# A minibinder against a bacterial restriction endonuclease

The starting design was a 65-residue minibinder that lay across a largely helical face of its target, a bacterial restriction endonuclease.

Target sequence: MWEHRDFMEISVFFCSVSSYYEKIGNSEEKLNDISELPNTWRYCRFKDVVSYYLGKTPPRSATEYWGFDIPWVSIADMPENGVITATKEKLSNLAIPLFRDKVSPRGTLLMSFKLTVGRVSILGIDASHNEAIISIFPYFDMENIFRNYLFKFLPNIANGGESKDAIKGTTLNSSSINALLIPIPPMAEQGRITEAVEQFENKISQLV

Starting binder: MSKFTKDFKNADKQIEEVIELVEELGLDPKKFVELVDEFEDKGFSNYEISFILIFLKNLLIKKFK

The two are predicted to dock like this:
């Protein structure tokens, strides 16, 4: 199913007496301060439902890496909840090995996770990006239903530490991004919820 | 911690919170109530509605604040 999951322990979540627990191998830990979900929904850790990679900034002094071949996304190129159609800078093809030959295809979900946490955009073009951004690839997705669900909800989940009553966390790292707790409804509900949110977004100007 | 994950069970509370926010922002709460009624008529569960409304609260704050 997922080829790369053979190298990682997978979190298993269960509920016992109105409390949620996470099991990794032989270890169990109680989860605190999380909402009860319907039986058909489950919590998953980000690392268990997507693969992702960070980008890179080639050295500015190494002019051979910069050019006109590959769009290179910075956070400034990312419209909030929108589609990236152009970038201010591009790389030359010589830079591709620095990215381990990873260029994200059109349709990839991007998220910022440094400085501006949880800004999301979808690539309208093939592109690379800097290290403050991740390309996100859901493990199970039919017709981008799960990608679109993440596109709507990741900003809220990633910014959860910025609520009035929480300790402020303005920058994620690989440990904290892997540990993001995602409520996962069944695929049909993912689609219904996403469509409902889009209806609100389209009608929000009518509230004026 | 996100209030988003704590309040999935209580759609009525979320409806009241969004109505208060809509009024605070100077927007028309009647159109919001009509939209919620539409989702209830379509058979959305209280969990689905609560989840949507928590998300919408954040969208309204970002757009109009």

The binder's helix 3 formed the centre of the interface, running from target Trp41 and Phe153 towards Ile204. Helix 2 lay beside it over target Phe200 and Lys203, and the N-terminal loop reached target Ser35. All structures and binding effects here came from computation, not experiment. Each variant was made from, and compared with, the best design so far, called the reference.

## Along helix 3

The first change was Asn58Gln, at a binder asparagine that hydrogen-bonded to target Asn156. The prediction classed it as affinity-neutral. Glutamine rested against Asn156 without the hydrogen bond, suggesting that this bond was dispensable. The starting design remained the reference.

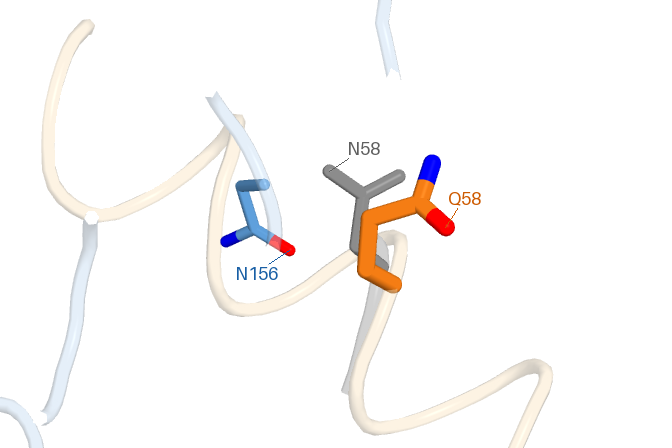
Asn58Gln beside target Asn156, with the old side chain in gray, the new one in orange and the target in blue. Only one of the repeated predictions is pictured each time, with dashes for its possible hydrogen bonds; a bond that most other predictions lack is treated as absent in the text.

Leu53Arg replaced a helix 3 leucine that had no lasting contact with the target. In short, binding was predicted to be worse. The variant could not be placed reliably on the target, so contacts offered no explanation. A charge here may have disturbed the binder's own packing.

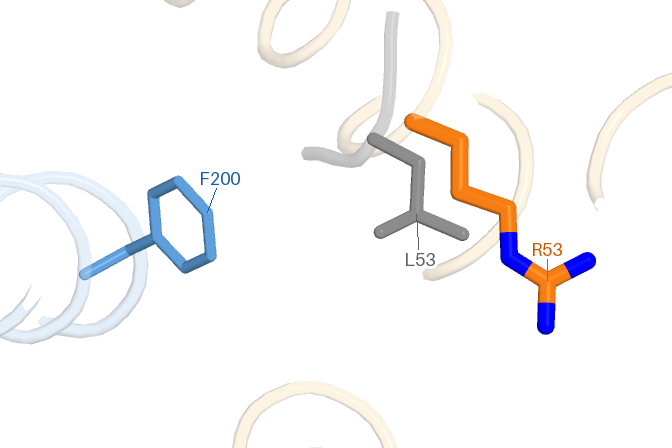
Leu53Arg, shown with target Phe200.

Ser2Thr and Leu60Ser came together. In the binder's N-terminal loop, Ser2 had only grazed target Gly160, while Leu60 on helix 3 sat against target Ile204. The binder's predicted hold was weaker, and no dependable binding arrangement emerged. Losing the leucine's hydrophobic contact was a plausible cause, although neither change was tested alone.

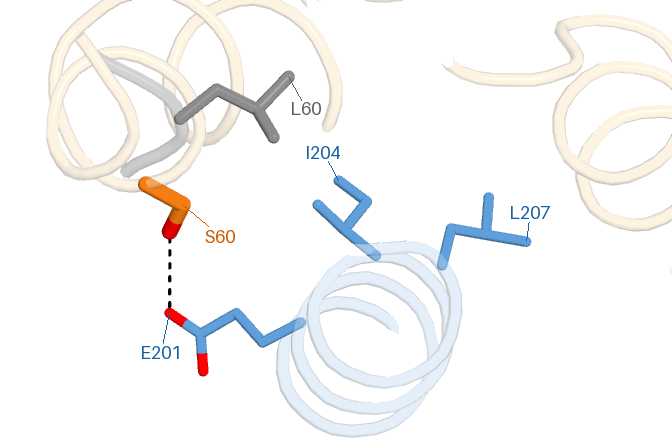
Leu60Ser, with target Glu201, Ile204 and Leu207.

Phe64Leu, at the end of helix 3, removed a ring that lay against target Ile204 and Val208. As modelled, it appeared to leave binding unaffected. Leucine made no persistent contact and several edge contacts went, while binder Phe32 picked up target Ile204 and Leu207, perhaps in compensation.

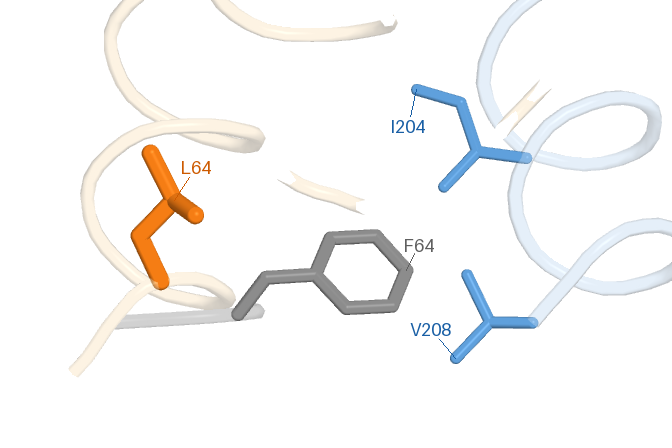
Phe64Leu, with target Ile204 and Val208.

Phe51Met altered a helix 3 residue nestled among target Trp41, Tyr149, Phe153, Pro183 and Ile193. Compared with the reference, it produced tighter predicted binding and was carried forward. Methionine kept all those partners except Ile193, and binder Asp28 and Lys31 lost edge contacts. No added contact explained the gain, but a flexible hydrophobic chain may have fitted this aromatic pocket more comfortably than a rigid ring.

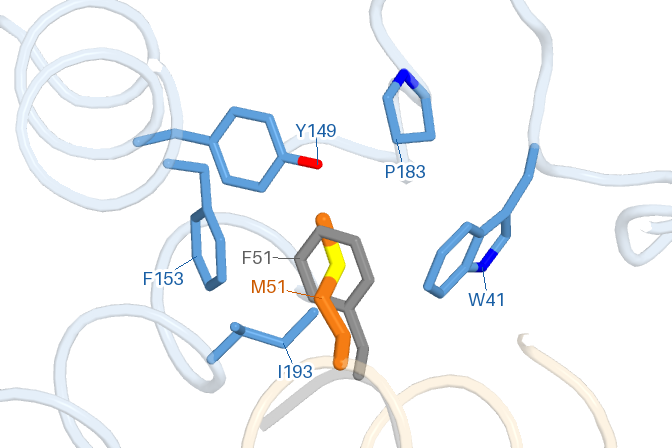
Phe51Met among target Trp41, Tyr149, Phe153, Pro183 and Ile193.

## The polar margins

The next variant combined Thr5Gln, Glu48Gln, Phe55Tyr and Asn58Ser. Binder Thr5 had no consistent partner in this reference. On helix 3, Glu48 touched target Ile193 and formed a salt bridge with Arg192, close to the like-charged Glu189. Binder Phe55 met target Lys152, Phe153, Val197 and Glu201, and binder Asn58 hydrogen-bonded to target Asn156.

So changed, the binder was expected to bind about as strongly, and the set was not kept. Gln5, Gln48, Tyr55 and Ser58 made hydrogen bonds to target Ser35, Glu189, Glu201 and Asn156, respectively, the first involving backbone. The lost salt bridge, or the cost of taking polar groups out of water, may have offset any gains.

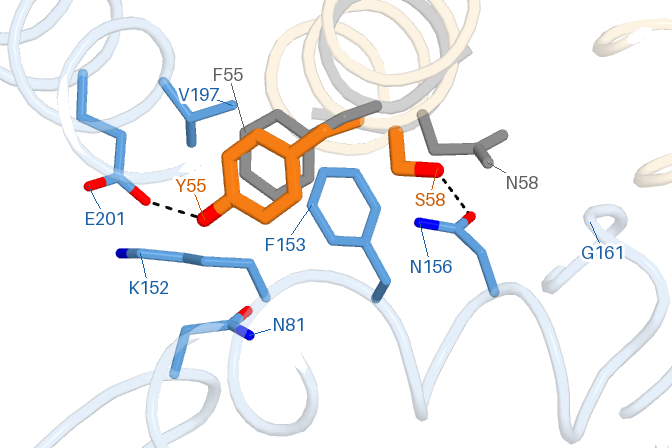
Phe55Tyr and Asn58Ser, with target residues including Lys152, Phe153, Asn156 and Glu201.

Phe55Asn was paired with Leu59Arg, replacing the same ring and a leucine that touched target Glu201 and Ile204. The pair was computed to be affinity-neutral. Binder Asn55 hydrogen-bonded to the backbone of target Lys152 and still met Phe153 and Val197. Binder Arg59 formed a hydrogen bond with target Asn81 and a salt bridge with Glu201, but approached the positive Lys152. This margin seemed to accept polar side chains without rewarding them.

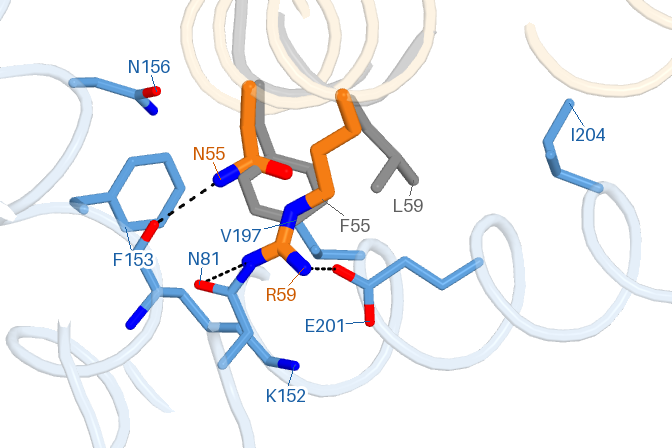
Phe55Asn and Leu59Arg, with target residues including Asn81, Lys152, Phe153 and Glu201.

Lys9Gln removed a binder loop lysine that formed a salt bridge with target Glu36. The prediction, briefly, was no real change. Glutamine lay against target Ser35 and made backbone-mediated hydrogen bonds with Ser35 and Glu36, apparently an even trade. The reference still carried only Phe51Met.

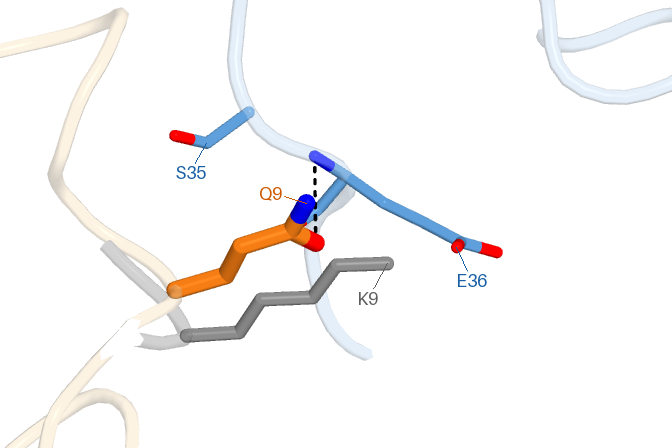
Lys9Gln beside target Ser35 and Glu36.

## The target's C-terminal helix and its surroundings

Leu27Thr and Ile52Asp changed a loop leucine that brushed target Leu207 and Val208, and a helix 3 isoleucine seated on target Ala196, Val197 and Phe200. In this variant the modelled hold was weaker. Binder Thr27 touched target Leu207 and Asp52 kept the isoleucine's neighbours, but binder Leu59 and Phe64 came away from target Ile204. A carboxylate on a hydrophobic patch was the likelier problem, though its effect was not isolated.

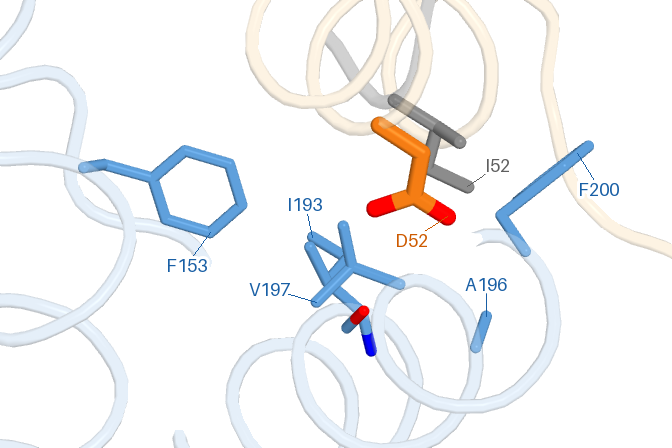
Ile52Asp, with target Phe153, Ile193, Ala196, Val197 and Phe200.

Leu35Ile was combined with Phe55Tyr. Leu35, on the binder's helix 2, had rested on target Phe200, and binder Phe55 on target Lys152, Phe153, Val197 and Glu201. In the model the pair appeared to enhance binding, and it joined Phe51Met in the reference.

Both positions kept their partners, the tyrosine added a hydrogen bond to target Glu201, and the binder's N-terminal loop gained contacts with target Asp33, Ser35 and Trp41. Tyrosine suits a partly oily, partly charged surface, but it had made the same bond in the earlier neutral combination, so the credit belonged to the pair.

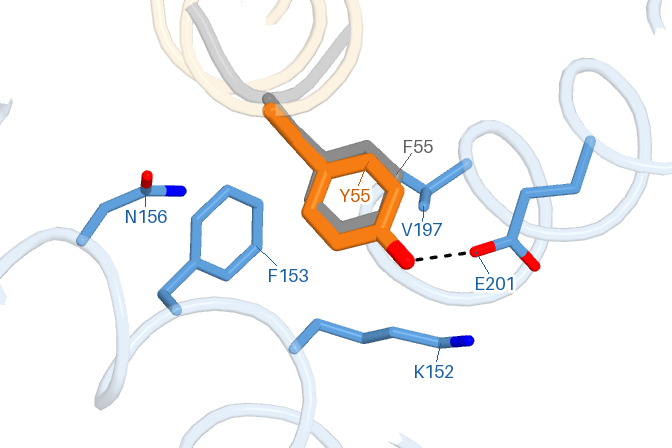
Phe55Tyr, with target Lys152, Phe153, Asn156, Val197 and Glu201.

Lys3Val, Lys31Leu, Glu48Lys and Ile52Tyr were then made together. Binder Lys3 had shared a backbone hydrogen bond with target Gly160, and Lys31 had touched target Leu207. Binder Glu48 lay against target Glu189 and Ile193 while pairing with Arg192, and binder Ile52 covered target Ala196 and Val197.

Against the reference, this set produced far looser predicted binding. There was no trustworthy pose to inspect. Tyrosine may have been too bulky at position 52, or the new lysine repelled by target Arg192, but no single change could be blamed.

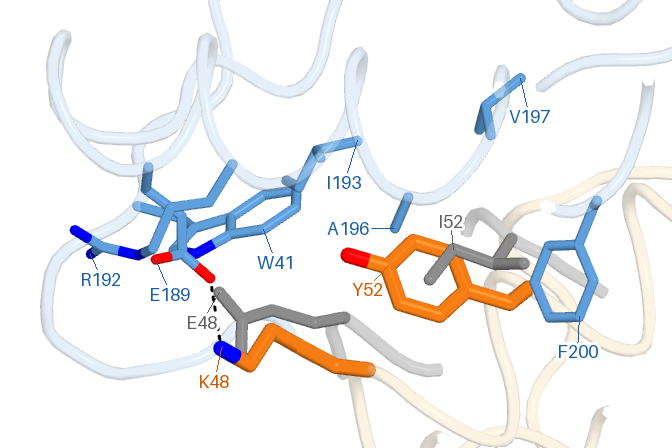
Ile52Tyr and Glu48Lys, with target residues including Glu189, Arg192, Ala196 and Val197.

Another set comprised Ser2Thr, Lys3Leu, Phe39Met and Lys42Met. Binder Ser2 and Lys3 had both contacted target Gly160. On helix 2, Phe39 sat on target Ala196, and Lys42 skimmed target Arg192 and Gln199. With these changes the binder was expected to bind much more strongly, and the variant became the reference.

Binder Thr2 had no stable partner, while Leu3 settled on target Ile157. Binder Met39 reached target Phe200, and Met42 covered target Ala196 and made a backbone hydrogen bond with Arg192. Binder Phe44 and Tyr47 also gained target Ile193 and Pro183, respectively, although the N-terminal loop gave up some contacts. Exchanging two lysines for hydrophobic chains plausibly extended the buried surface, but the individual contributions were unresolved.

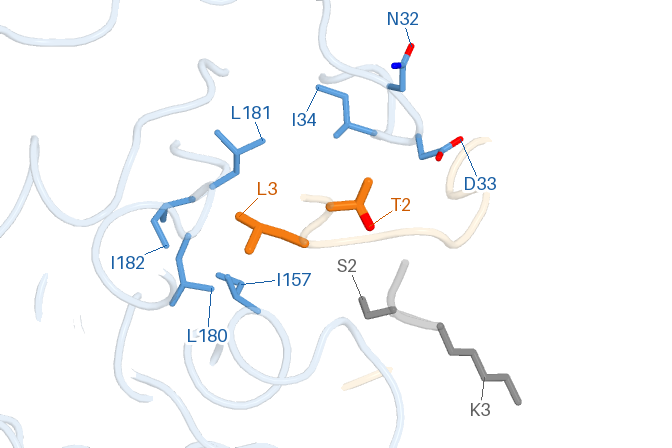
Lys3Leu and Ser2Thr, with the old binder laid onto the new pose and target residues including Asp33, Ile34 and Ile157.

## The binder's loops and the start of helix 3

Phe4Tyr, Gly26Pro, Phe44Tyr and Phe64His came as a group. Binder Phe4 had touched target Ile157, and Gly26 had no regular contact. Binder Phe44, between helices 2 and 3, lay on target Arg192, Ile193 and Ala196, while binder Phe64 scarcely reached target Ile204 and Leu207. The prediction classed the group as strongly affinity-reducing.

The binder shifted, bringing its Tyr4 and Phe8 towards target Ser19. Binder Tyr44 hydrogen-bonded to the backbone of target Arg192 but lost Ile193. Binder Pro26 stayed clear of the interface, and His64 just grazed target Val208. The added hydroxyls may have unsettled hydrophobic contacts, or the proline may have strained its loop.

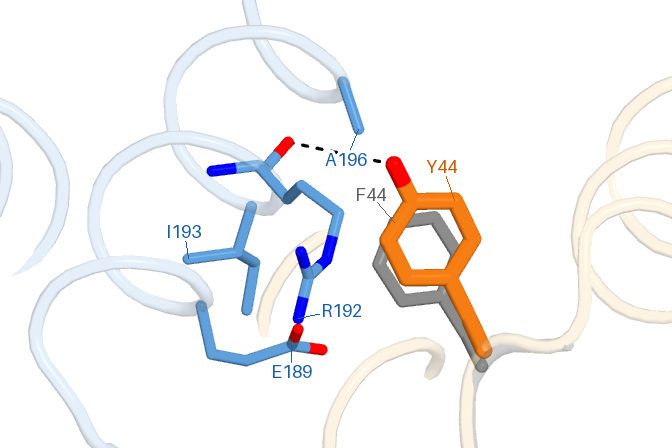
Phe44Tyr, with target Glu189, Arg192, Ile193 and Ala196.

Tyr47His stood alone, replacing a helix 3 ring that lay against target Leu37, Pro38, Trp41 and Pro183. Put simply, predicted binding was far worse. Histidine kept target Pro38 and Trp41 and hydrogen-bonded to the backbone of Glu36, but lost Leu37 and Pro183. Binder Met42, Phe44 and Ile52 also lost contacts. The smaller, more polar ring probably could not fill this site, and a hydrogen bond seemed a poor substitute.

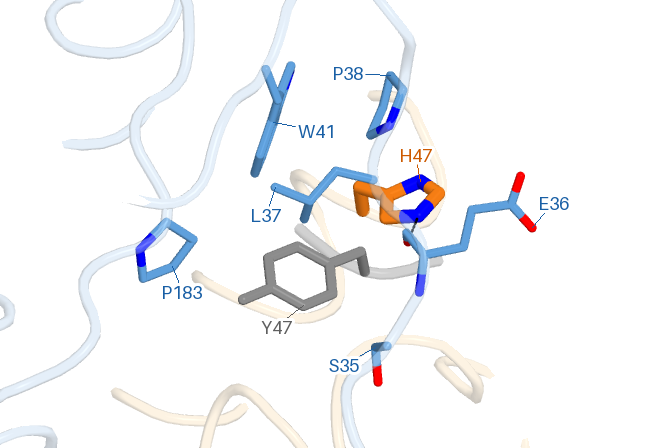
Tyr47His, with target residues including Glu36, Leu37, Pro38, Trp41 and Pro183.

Leu3Phe, Phe4Arg, Asp28Asn and Phe44Val all fell in loops. Binder Leu3 and Phe4 had shared target Ile157, binder Asp28 had no settled partner, and Phe44 covered target Arg192, Ile193 and Ala196. The computed hold on the target was much weaker.

In a shifted pose, binder Phe3 met target Ile157 and Pro183, Arg4 hardly reached target Ser35, and Asn28 made a backbone hydrogen bond with target Leu207. Binder Val44 lost steady contact, and binder Glu38 and Met39 left target Phe200. Removing the rings at positions 4 and 44 may have unseated the binder, though neither was changed alone.

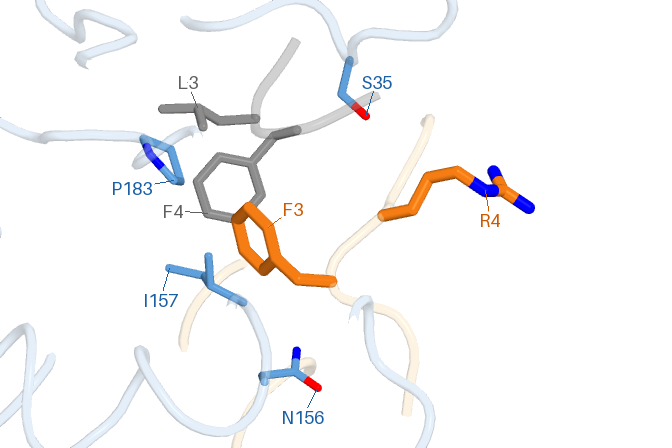
Leu3Phe and Phe4Arg, with the old binder laid onto the new pose beside target Ser35, Asn156, Ile157 and Pro183.

Phe8Leu changed a loop residue that only brushed target Ser35. As modelled, it appeared to impair binding. Leucine sat more fully against Ser35, but binder Tyr47 lost target Pro183. The phenylalanine may therefore have mattered indirectly, by supporting the tyrosine.

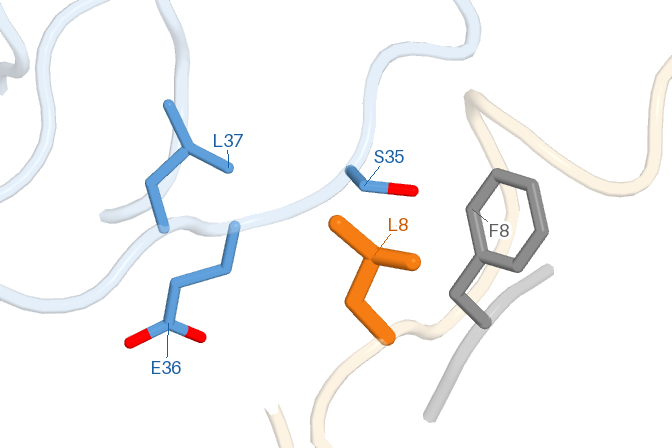
Phe8Leu, with target Ser35, Glu36 and Leu37.

## The interface as a whole

The best design carried Ser2Thr, Lys3Leu, Leu35Ile, Phe39Met, Lys42Met, Phe51Met and Phe55Tyr. It was predicted to bind far better than the start, with a confidently modelled interface.

Final binder: MTLFTKDFKNADKQIEEVIELVEELGLDPKKFVEIVDEMEDMGFSNYEISMILIYLKNLLIKKFK

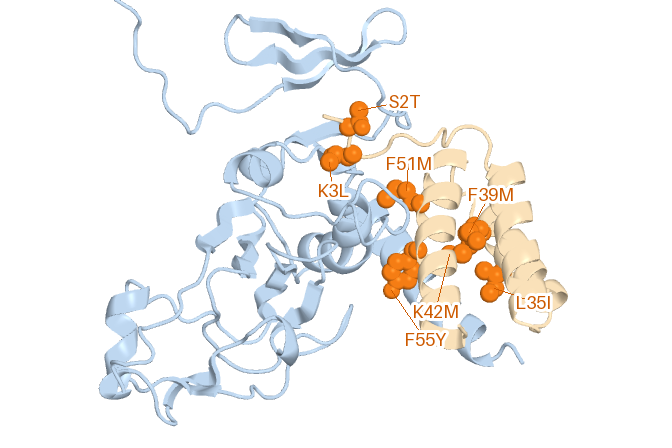
The final complex, with the target in pale blue, the binder in pale orange and side chains that differ from the start as orange spheres.

The predictions favored a broad hydrophobic face centred on helix 3. Single changes gave the clearest evidence: tyrosine over histidine at binder position 47, against target Leu37 and Pro183; methionine over phenylalanine at 51, among target Trp41, Tyr149 and Phe153; and phenylalanine over leucine at 8.

Less directly, grouped changes favored binder Ile35, Met39, Met42, Phe44 and Ile52 along the target's C-terminal helix, binder Leu3 and Phe4 on target Ile157, and binder Tyr55 within reach of target Glu201. Binder positions 9, 58 and 59 tolerated the polar replacements tried, and 64 accepted leucine.

The predictions disfavored arginine at binder position 53, along with combinations that put charge or bulk at 52, serine at 60, or replacements at both 4 and 44. New hydrogen bonds were no assurance of better predicted binding, especially where hydrophobic packing was lost.